Engineer: An aspartate sits between two methionines in the target's last strand. What surrounds it? The target is archaeal elongation factor 1-beta: MGDVIVLIRVMPEDVGTDIEAIREEVKKRIPEGVRLRGLETKDIAFGLKAINVVVQMKDGAGGPDAVQQSFEKIPHVQSAEIMDMGLL

The starting binder is a nanobody, numbered sequentially rather than by an antibody scheme: QVQLVESGGGLVQAGGSLRLSCAASGRTIDSLVMGWFRQAPGKEREIVGAILPGVPYAYYADSVRGRVTISRDYAQNTVYLQMNSLKPEDTAVYYCAARKLRRGPVRFTEGEYDYWGQGTQVTVSS

Co-folded model of the target and the binder:
Amino acid sequence: MGDVIVLIRVMPEDVGTDIEAIREEVKKRIPEGVRLRGLETKDIAFGLKAINVVVQMKDGAGGPDAVQQSFEKIPHVQSAEIMDMGLL
Amino acid sequence: QVQLVESGGGLVQAGGSLRLSCAASGRTIDSLVMGWFRQAPGKEREIVGAILPGVPYAYYADSVRGRVTISRDYAQNTVYLQMNSLKPEDTAVYYCAARKLRRGPVRFTEGEYDYWGQGTQVTVSS
Repeated sequence: MGDVIVLIRVMPEDVGTDIEAIREEVKKRIPEGVRLRGLETKDIAFGLKAINVVVQMKDGAGGPDAVQQSFEKIPHVQSAEIMDMGLL
Repeated sequence: QVQLVESGGGLVQAGGSLRLSCAASGRTIDSLVMGWFRQAPGKEREIVGAILPGVPYAYYADSVRGRVTISRDYAQNTVYLQMNSLKPEDTAVYYCAARKLRRGPVRFTEGEYDYWGQGTQVTVSS
């Protein structure tokens, strides 16, 4: 039974959003049993930024979706989308 | 359509280091899962490692963990494989490969990669 690596992209509501506050919320909302493997803020266009997050967890039903849904609830987040999943 | 061109292969003594490059065109590497594979004589092609776009995370096969590092330069659209402490058993043709992002879980195996370079020979002498 192996682990899964999940790449999630978190998009703020607009260019004025405090991206550092969202970064800190992402770190706080990593569930027990899930390991943060990477976090990077990327410029998209016209001052808009996105946060790319890589988490690792045991392969199982609902784990990646639960993390994605937790990030969607962060204040001033427009979306959190699973972009890639790797099975270790 | 993605084109990948490897360079930097050659002959190196055991214990030495070598840096391979993979120049990509057709798509930004920020939209791809880039990987390095190798095939030793008489063996099946195997993953060396893969790097996820837009975040500092790379997967490495156990056989090379601790001795290789995958890095990239977005401005040059290029991915690198730094290999240290090379051993004769590292002798192989090394390939750069790429796949698109996929929401469903996929293994880090050659069958999941769509675009391949021509390969570059690395020979490690004793």

Analyst: That is target Asp84, on a strand that the binder's CDR3 loop follows with backbone hydrogen bonds. CDR2 covers a hydrophobic patch of target Ile5, Leu7 and Val54. All structures and binding outcomes here are computed estimates, and none has been measured.

Engineer: Could Asp30Glu in CDR1 with Arg103Ile in CDR3 weaken the interaction?

Analyst: Yes, the predicted loss is large. Asp30 grazes target Lys42, and Arg103 forms a salt bridge with target Glu81, which isoleucine cannot do. The variant has no reliable pose, and the two effects can't be separated.

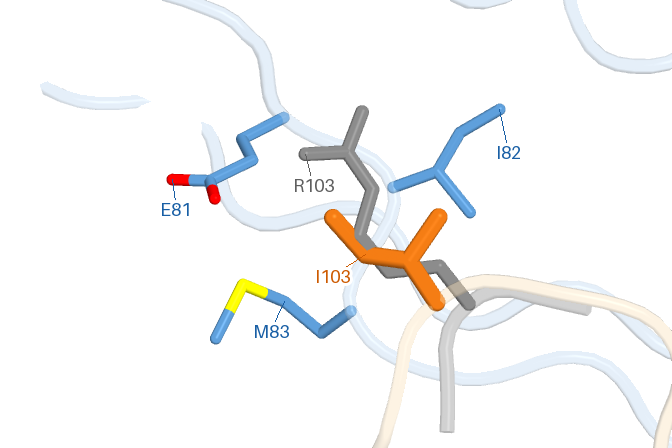
Arg103Ile, overlaid on the earlier pose near target Glu81, Ile82 and Met83, with the old side chain gray, the new orange and the target blue. Each close-up shows one of several predicted models, with close polar atoms joined by dashes; the text counts only contacts that most of the models share.

Engineer: If CDR3 carried Val106Tyr, would binding get stronger?

Analyst: No, it is predicted to weaken. Tyrosine keeps valine's backbone hydrogen bonds to target Met85 and Leu87, but its ring adds no contact, and binder Arg102 loses its backbone bond to Met85.

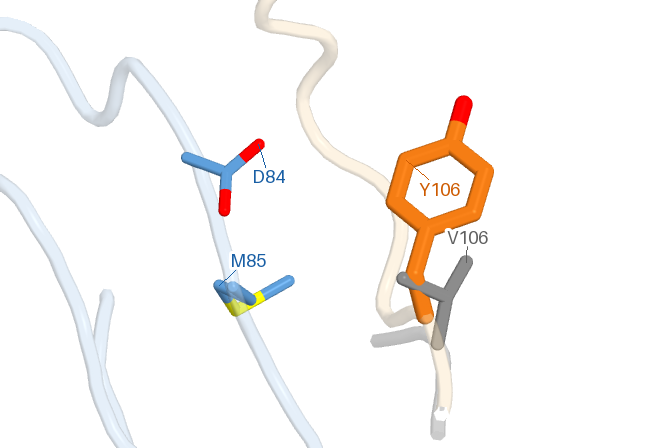
Val106Tyr beside target Asp84 and Met85.

Engineer: Does Arg103Leu alone lose or gain affinity?

Analyst: It loses a great deal of predicted affinity. Leucine cannot replace the salt bridge to target Glu81, and no dependable pose emerges. This isolates the position and suggests that its positive charge matters.

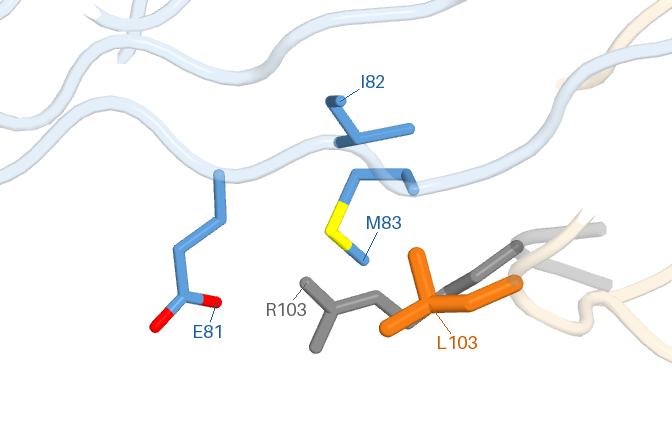
Arg103Leu near target Glu81, Ile82 and Met83.

Engineer: Where does its neighbor's edit, Arg102Asp, land?

Analyst: Far below the starting design in predicted binding. Arg102 makes backbone hydrogen bonds with target Asp84 and Met85. The variant finds no convincing pose, perhaps because this acidic stretch repels another carboxylate.

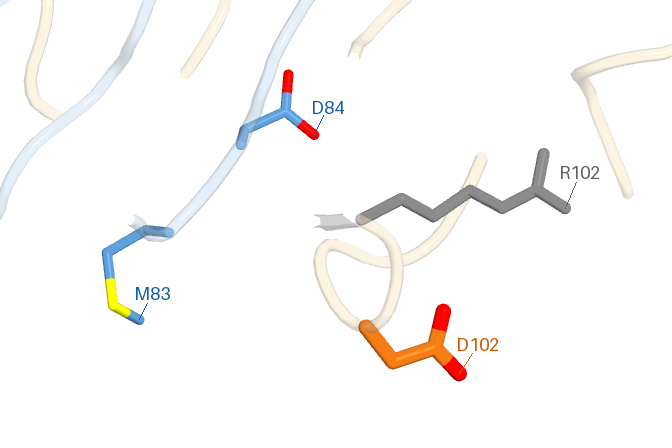
Arg102Asp, overlaid on the earlier pose beside target Met83 and Asp84.

Engineer: How would you classify Ile29Val in CDR1 with Pro105Leu in CDR3?

Analyst: Predicted binding is sharply decreased. Neither residue at 29 steadily touches the target. Pro105 rests on target Met85 and Leu87, and leucine adds target Val4 and Gly86. More contact doesn't explain a loss; proline's rigidity may shape the loop, though either edit could be responsible.

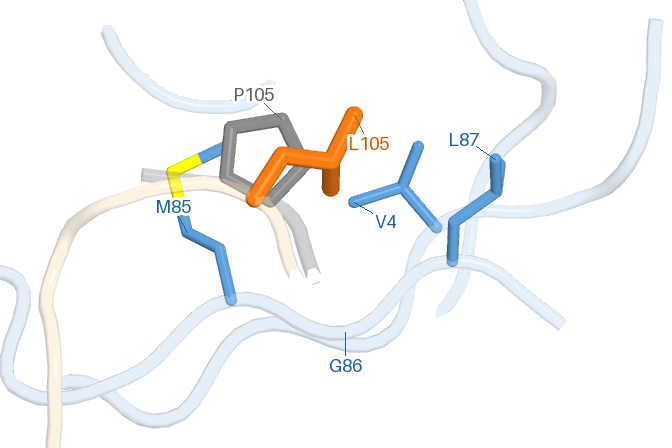
Pro105Leu among target Val4, Met85, Gly86 and Leu87.

Engineer: Should Asp30Trp, Arg102Tyr and Arg103Met together count as a gain?

Analyst: No, they are predicted to lose heavily, with no trustworthy pose. The edits remove the charges near target Lys42, Asp84 and Glu81. Losing Arg103 could be enough, judging by the leucine variant.

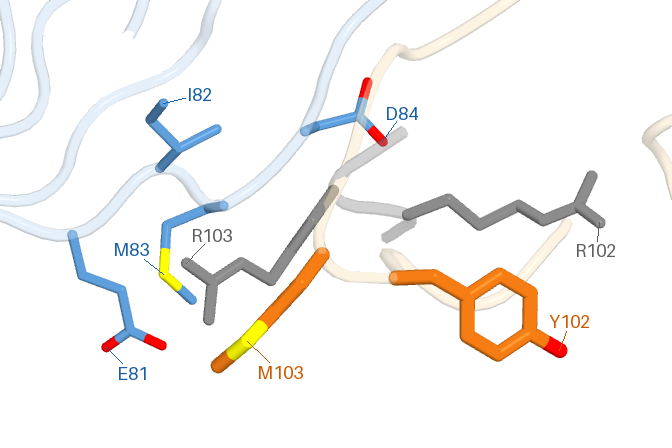
Arg102Tyr and Arg103Met, overlaid on the earlier pose along target Glu81 through Asp84.

Engineer: Could Gly104Glu, in CDR3, weaken the interaction?

Analyst: Unlikely; it should strengthen it, and this becomes the best design so far. Glycine and glutamate both just brush target Met85, so contacts don't explain the gain. Replacing flexible glycine may steady the loop.

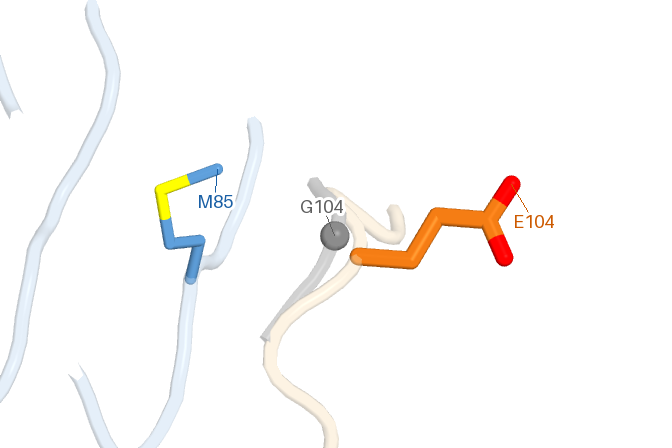
Gly104Glu beside target Met85.

Engineer: With Pro53Thr, Gly54His and Tyr59Leu in CDR2, would binding get stronger?

Analyst: No, it is expected to weaken greatly. Threonine loses proline's contact with target Leu7. Histidine leans on target Leu7 and Asn52 but lacks glycine's backbone bond to Asn52. Leu59 keeps target Leu88 and adds Ile5. Binder Tyr57 and Arg72 gain polar contacts, yet Tyr57 leaves target Val54, suggesting a less snug loop.

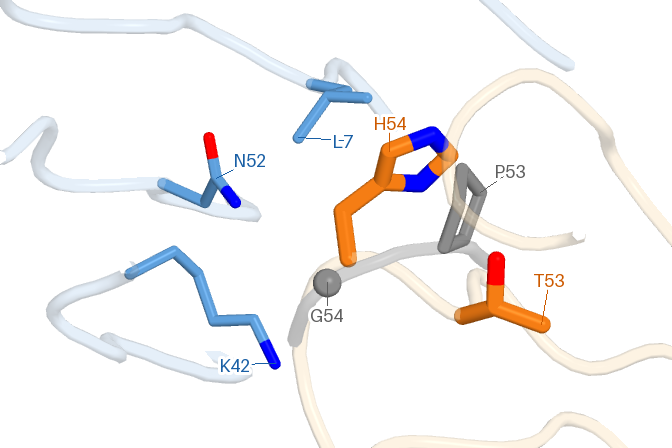
Gly54His and Pro53Thr near target Leu7, Lys42 and Asn52.

Engineer: Does combining Ser31Asn, Val106Tyr and Phe108Tyr lose or gain affinity?

Analyst: It gains predicted affinity, and all three carry forward. In CDR1, Asn31 hydrogen-bonds to target Arg9, where serine had no steady contact. Tyr106 keeps its backbone bonds, now lies along target Asp84 through Gly86, and hydrogen-bonds to Asp84. Tyr108 adds target Leu87 to phenylalanine's contacts with Gly86 and Leu88.

Binder Arg103 gains a salt bridge to target Asp65, and Arg102 trades its backbone bond with target Asp84 for one with Met83. Binder Asp30 and Arg99 lose their salt bridges. No single edit earns the credit, and tyrosine at 106 seems to depend on its surroundings, given its earlier result.

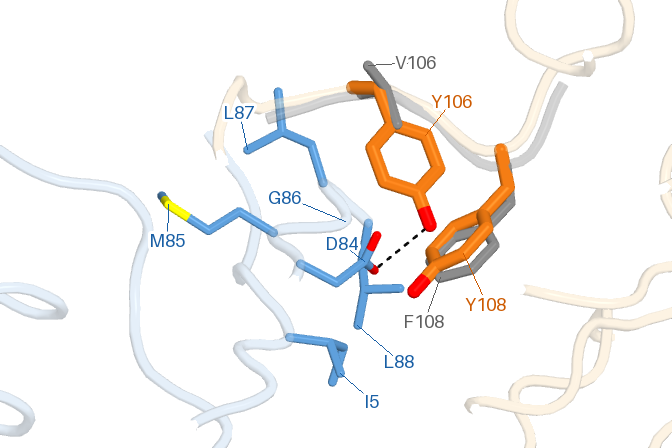
Val106Tyr and Phe108Tyr near target Ile5 and Asp84 through Leu88.

Engineer: Where does Tyr57Leu, in CDR2, land relative to the best design so far?

Analyst: Far below it, as modelled. Tyrosine spans target Ile5, Arg37 and Val54, while leucine misses Val54. CDR2 also loses its hold on target Asn52 and Glu40, so the broad ring probably seats the whole loop.

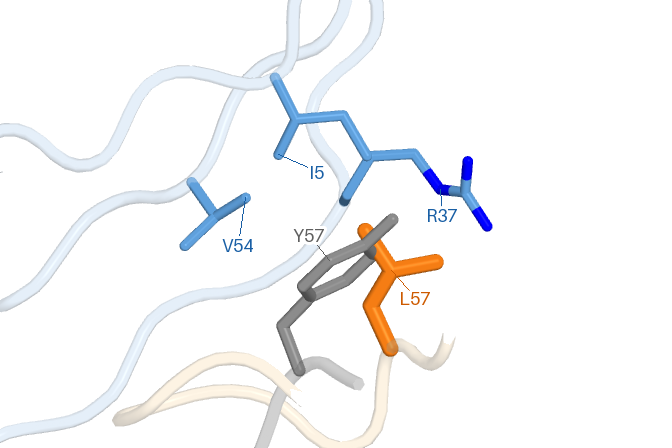
Tyr57Leu against target Ile5, Arg37 and Val54.

Engineer: How would you classify Val55Leu with Glu104Pro and Tyr106Arg?

Analyst: Computed binding is greatly decreased. Val55, in CDR2, nestles against target Gly38, Leu39, Glu40 and Val54, where leucine may crowd. Proline could distort CDR3 beside target Met85, and arginine removes the ring by Asp84. Without a credible pose, these remain guesses.

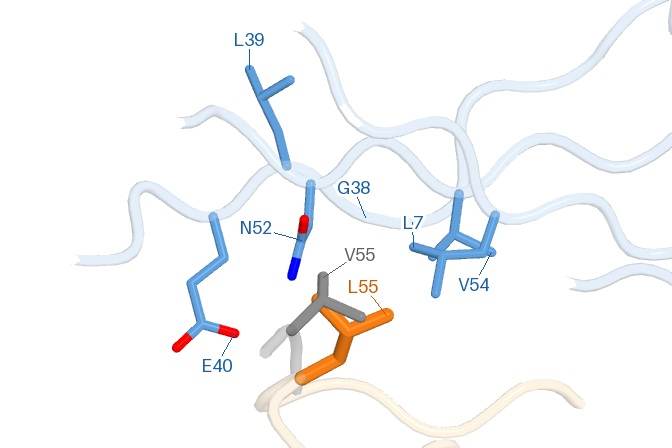
Val55Leu near target Gly38, Leu39, Glu40 and Val54.

Engineer: Should Arg107Asn, in CDR3, count as a gain?

Analyst: No, the predicted loss is large. Arginine's long side chain lies against target Leu87, while asparagine makes no steady contact. Binder Arg99 and Arg102 regain bonds to target Asp84, but binder Pro53 leaves target Leu7, so the effect may extend beyond this position.

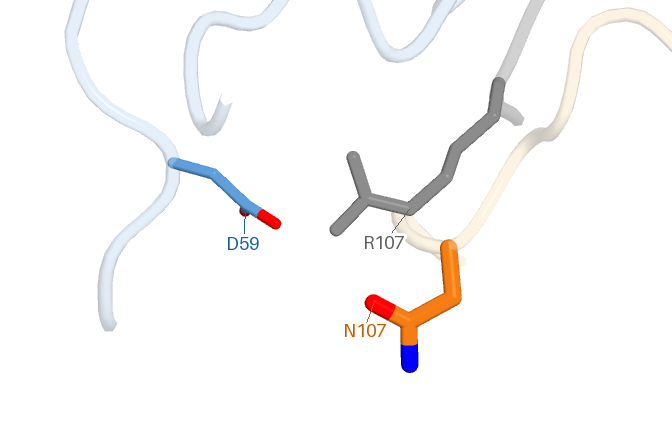
Arg107Asn with target Asp59, the old binder overlaid on the new pose.

Engineer: Could Val33Lys, in CDR1, weaken the interaction?

Analyst: Yes, severely, according to the prediction. Valine only skims target Asp84, and lysine forms a salt bridge with it. However, binder Asn31 loses target Arg9, and CDR2 loses target Asn52 and a contact with Glu40. Fitting the longer side chain apparently costs more than the bridge returns.

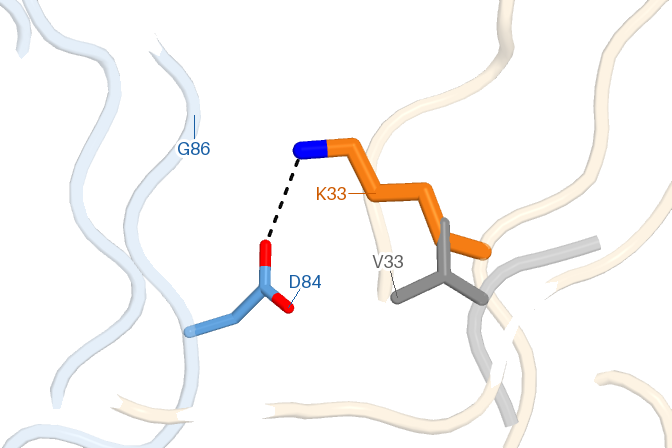
Val33Lys near target Asp84 and Gly86.

Engineer: If the binder carried Pro56Asp in CDR2 and Tyr113Phe in CDR3, would binding get stronger?

Analyst: Yes, it is predicted to, and both join the best design so far. The contacts don't say why. Proline rests on target Glu40, whereas aspartate puts a like charge beside it, and binder Val55 loses target Leu39. Neither ring at 113 steadily touches the target.

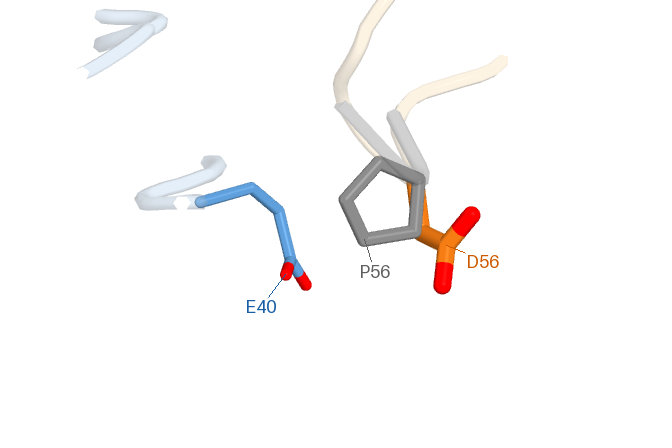
Pro56Asp beside target Glu40.

Engineer: Does Leu52Glu with Leu101Phe and Tyr106Arg lose or gain affinity?

Analyst: It loses much of its predicted affinity. In CDR2, Glu52 trades leucine's contact with target Val54 for Ile5 and brings negative charge near target Asp84. In CDR3, Phe101 adds target Leu7 to Met83 and Asp84, while Arg106 retains only the backbone bonds. CDR2 also loses target Asn52. Repulsion and the missing tyrosine are both plausible causes.

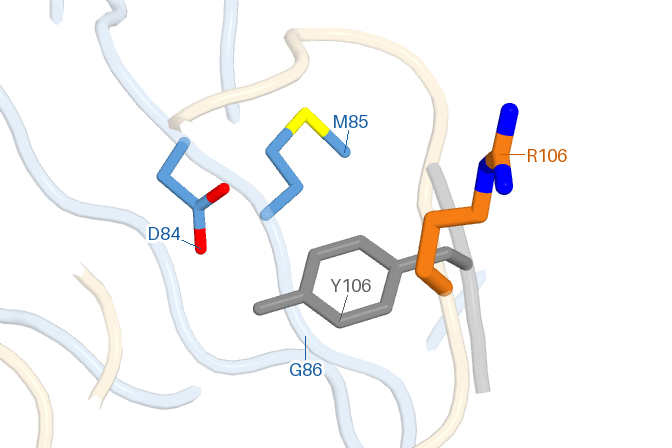
Tyr106Arg beside target Asp84, Met85 and Gly86.

Engineer: Where does Tyr106Phe land?

Analyst: Far below the best design so far, in the prediction. Phenylalanine keeps the packing and backbone bonds but cannot hydrogen-bond to target Asp84. Binder Arg99 and Arg102 pick up that aspartate, while Arg107 loses a bond to target Leu88's backbone. Only a hydroxyl is removed, so it appears important in this design.

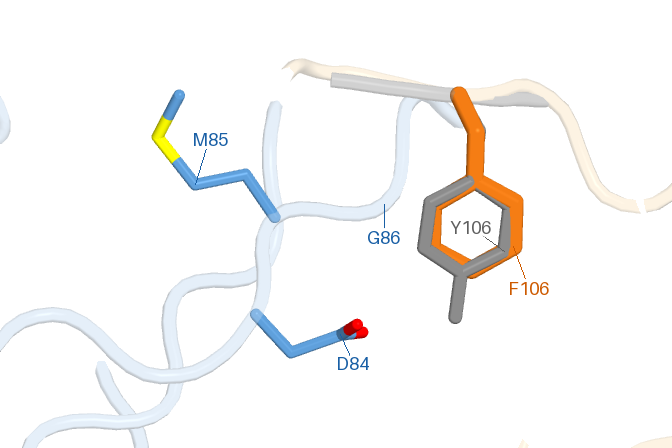
Tyr106Phe along target Asp84, Met85 and Gly86.

Engineer: How would you classify Leu101Ala?

Analyst: Predicted binding is about unchanged, and leucine stays. Alanine keeps contact with target Asp84 but loses Met83, while binder Arg99 regains its salt bridge to Asp84. Either that compensates or leucine's bulk contributes little.

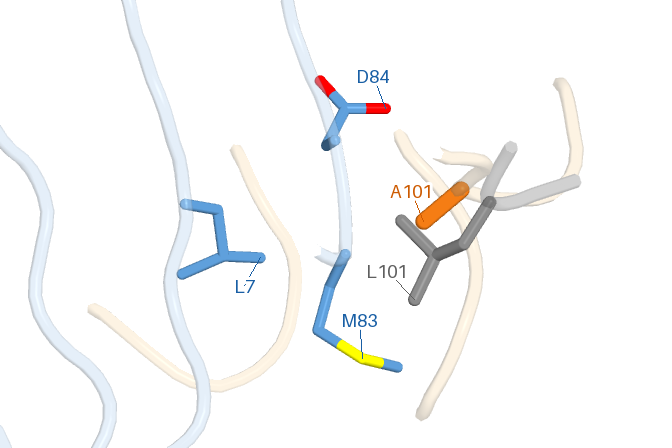
Leu101Ala near target Leu7, Met83 and Asp84.

Engineer: Should Arg107Asn count as a gain now that Asp56 and Phe113 are present?

Analyst: No, it is predicted to be roughly neutral, and arginine stays. Asparagine only grazes target Leu87 and lacks the bond to Leu88's backbone, and binder Tyr108 also loses Leu88. These contacts don't explain why the edit is now tolerated; its cost seems to depend on the rest of the binder.

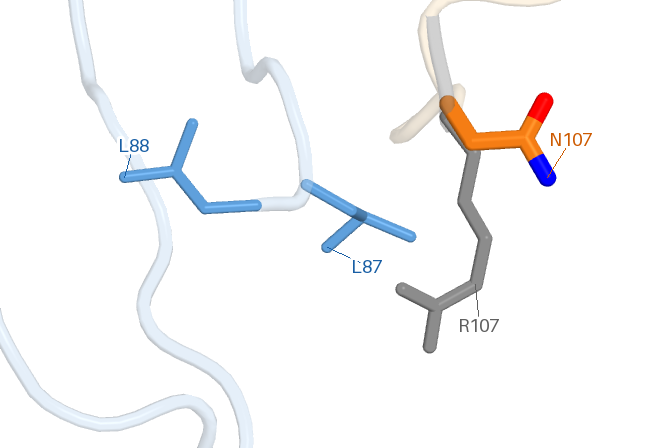
Arg107Asn near target Leu87 and Leu88.

Engineer: Could Gly54Trp with Tyr106Asp and Tyr108Lys weaken the interaction?

Analyst: Yes, a large drop is predicted. Tryptophan covers target Leu7, Asn52 and Met83 but forfeits the backbone bond to Asn52. Asp106 and Lys108 make no steady contact, and binder Arg102 and Arg103 lose target Met83 and Asp65. Charges replacing both rings probably loosen CDR3, though tryptophan may contribute.

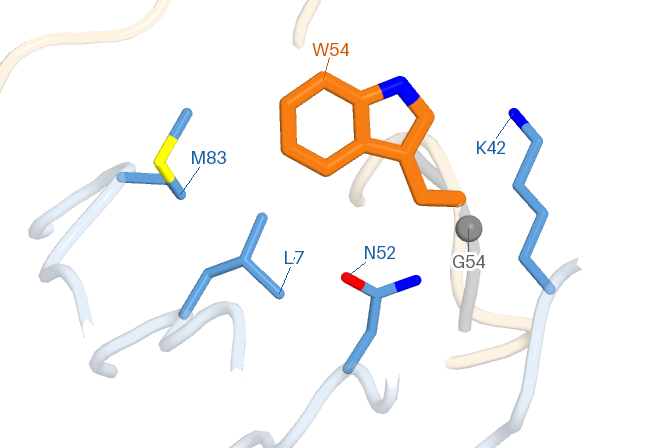
Gly54Trp near target Leu7, Lys42, Asn52 and Met83.

Engineer: Which design is best overall?

Analyst: The one carrying Ser31Asn, Pro56Asp, Gly104Glu, Val106Tyr, Phe108Tyr and Tyr113Phe. It has a confidently modelled interface and far better predicted binding than the start: QVQLVESGGGLVQAGGSLRLSCAASGRTIDNLVMGWFRQAPGKEREIVGAILPGVDYAYYADSVRGRVTISRDYAQNTVYLQMNSLKPEDTAVYYCAARKLRREPYRYTEGEFDYWGQGTQVTVSS

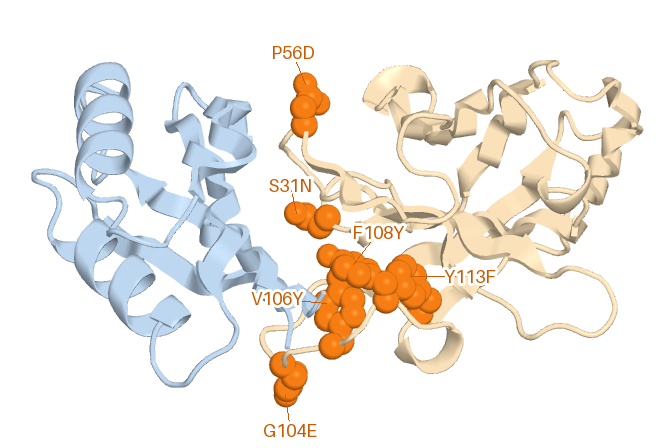
The final complex, with the target pale blue, the binder pale orange and side chains changed from the start as orange spheres.

Engineer: What does this target want from a binder?

Analyst: The predictions favor a CDR3 that pairs its backbone with target Met83, Met85 and Leu87. They favor arginine at binder 102 and 103, the latter reaching a target carboxylate, and tyrosine at 106 where its hydroxyl can meet target Asp84. Glutamate suits 104, and, on less direct evidence, proline suits 105 and an aromatic ring 108. Position 101 tolerates alanine, while the need for arginine at 107 varies with context.

In CDR2, they favor Tyr57 across target Ile5, Arg37 and Val54. Leu52, Pro53, Gly54 and Val55 also look worth keeping for their close fit, though each changes only alongside other edits. The predictions argue against aspartate at 102, hydrophobic replacements at 103, lysine at 33, and extra contacts that come at the price of the existing fit.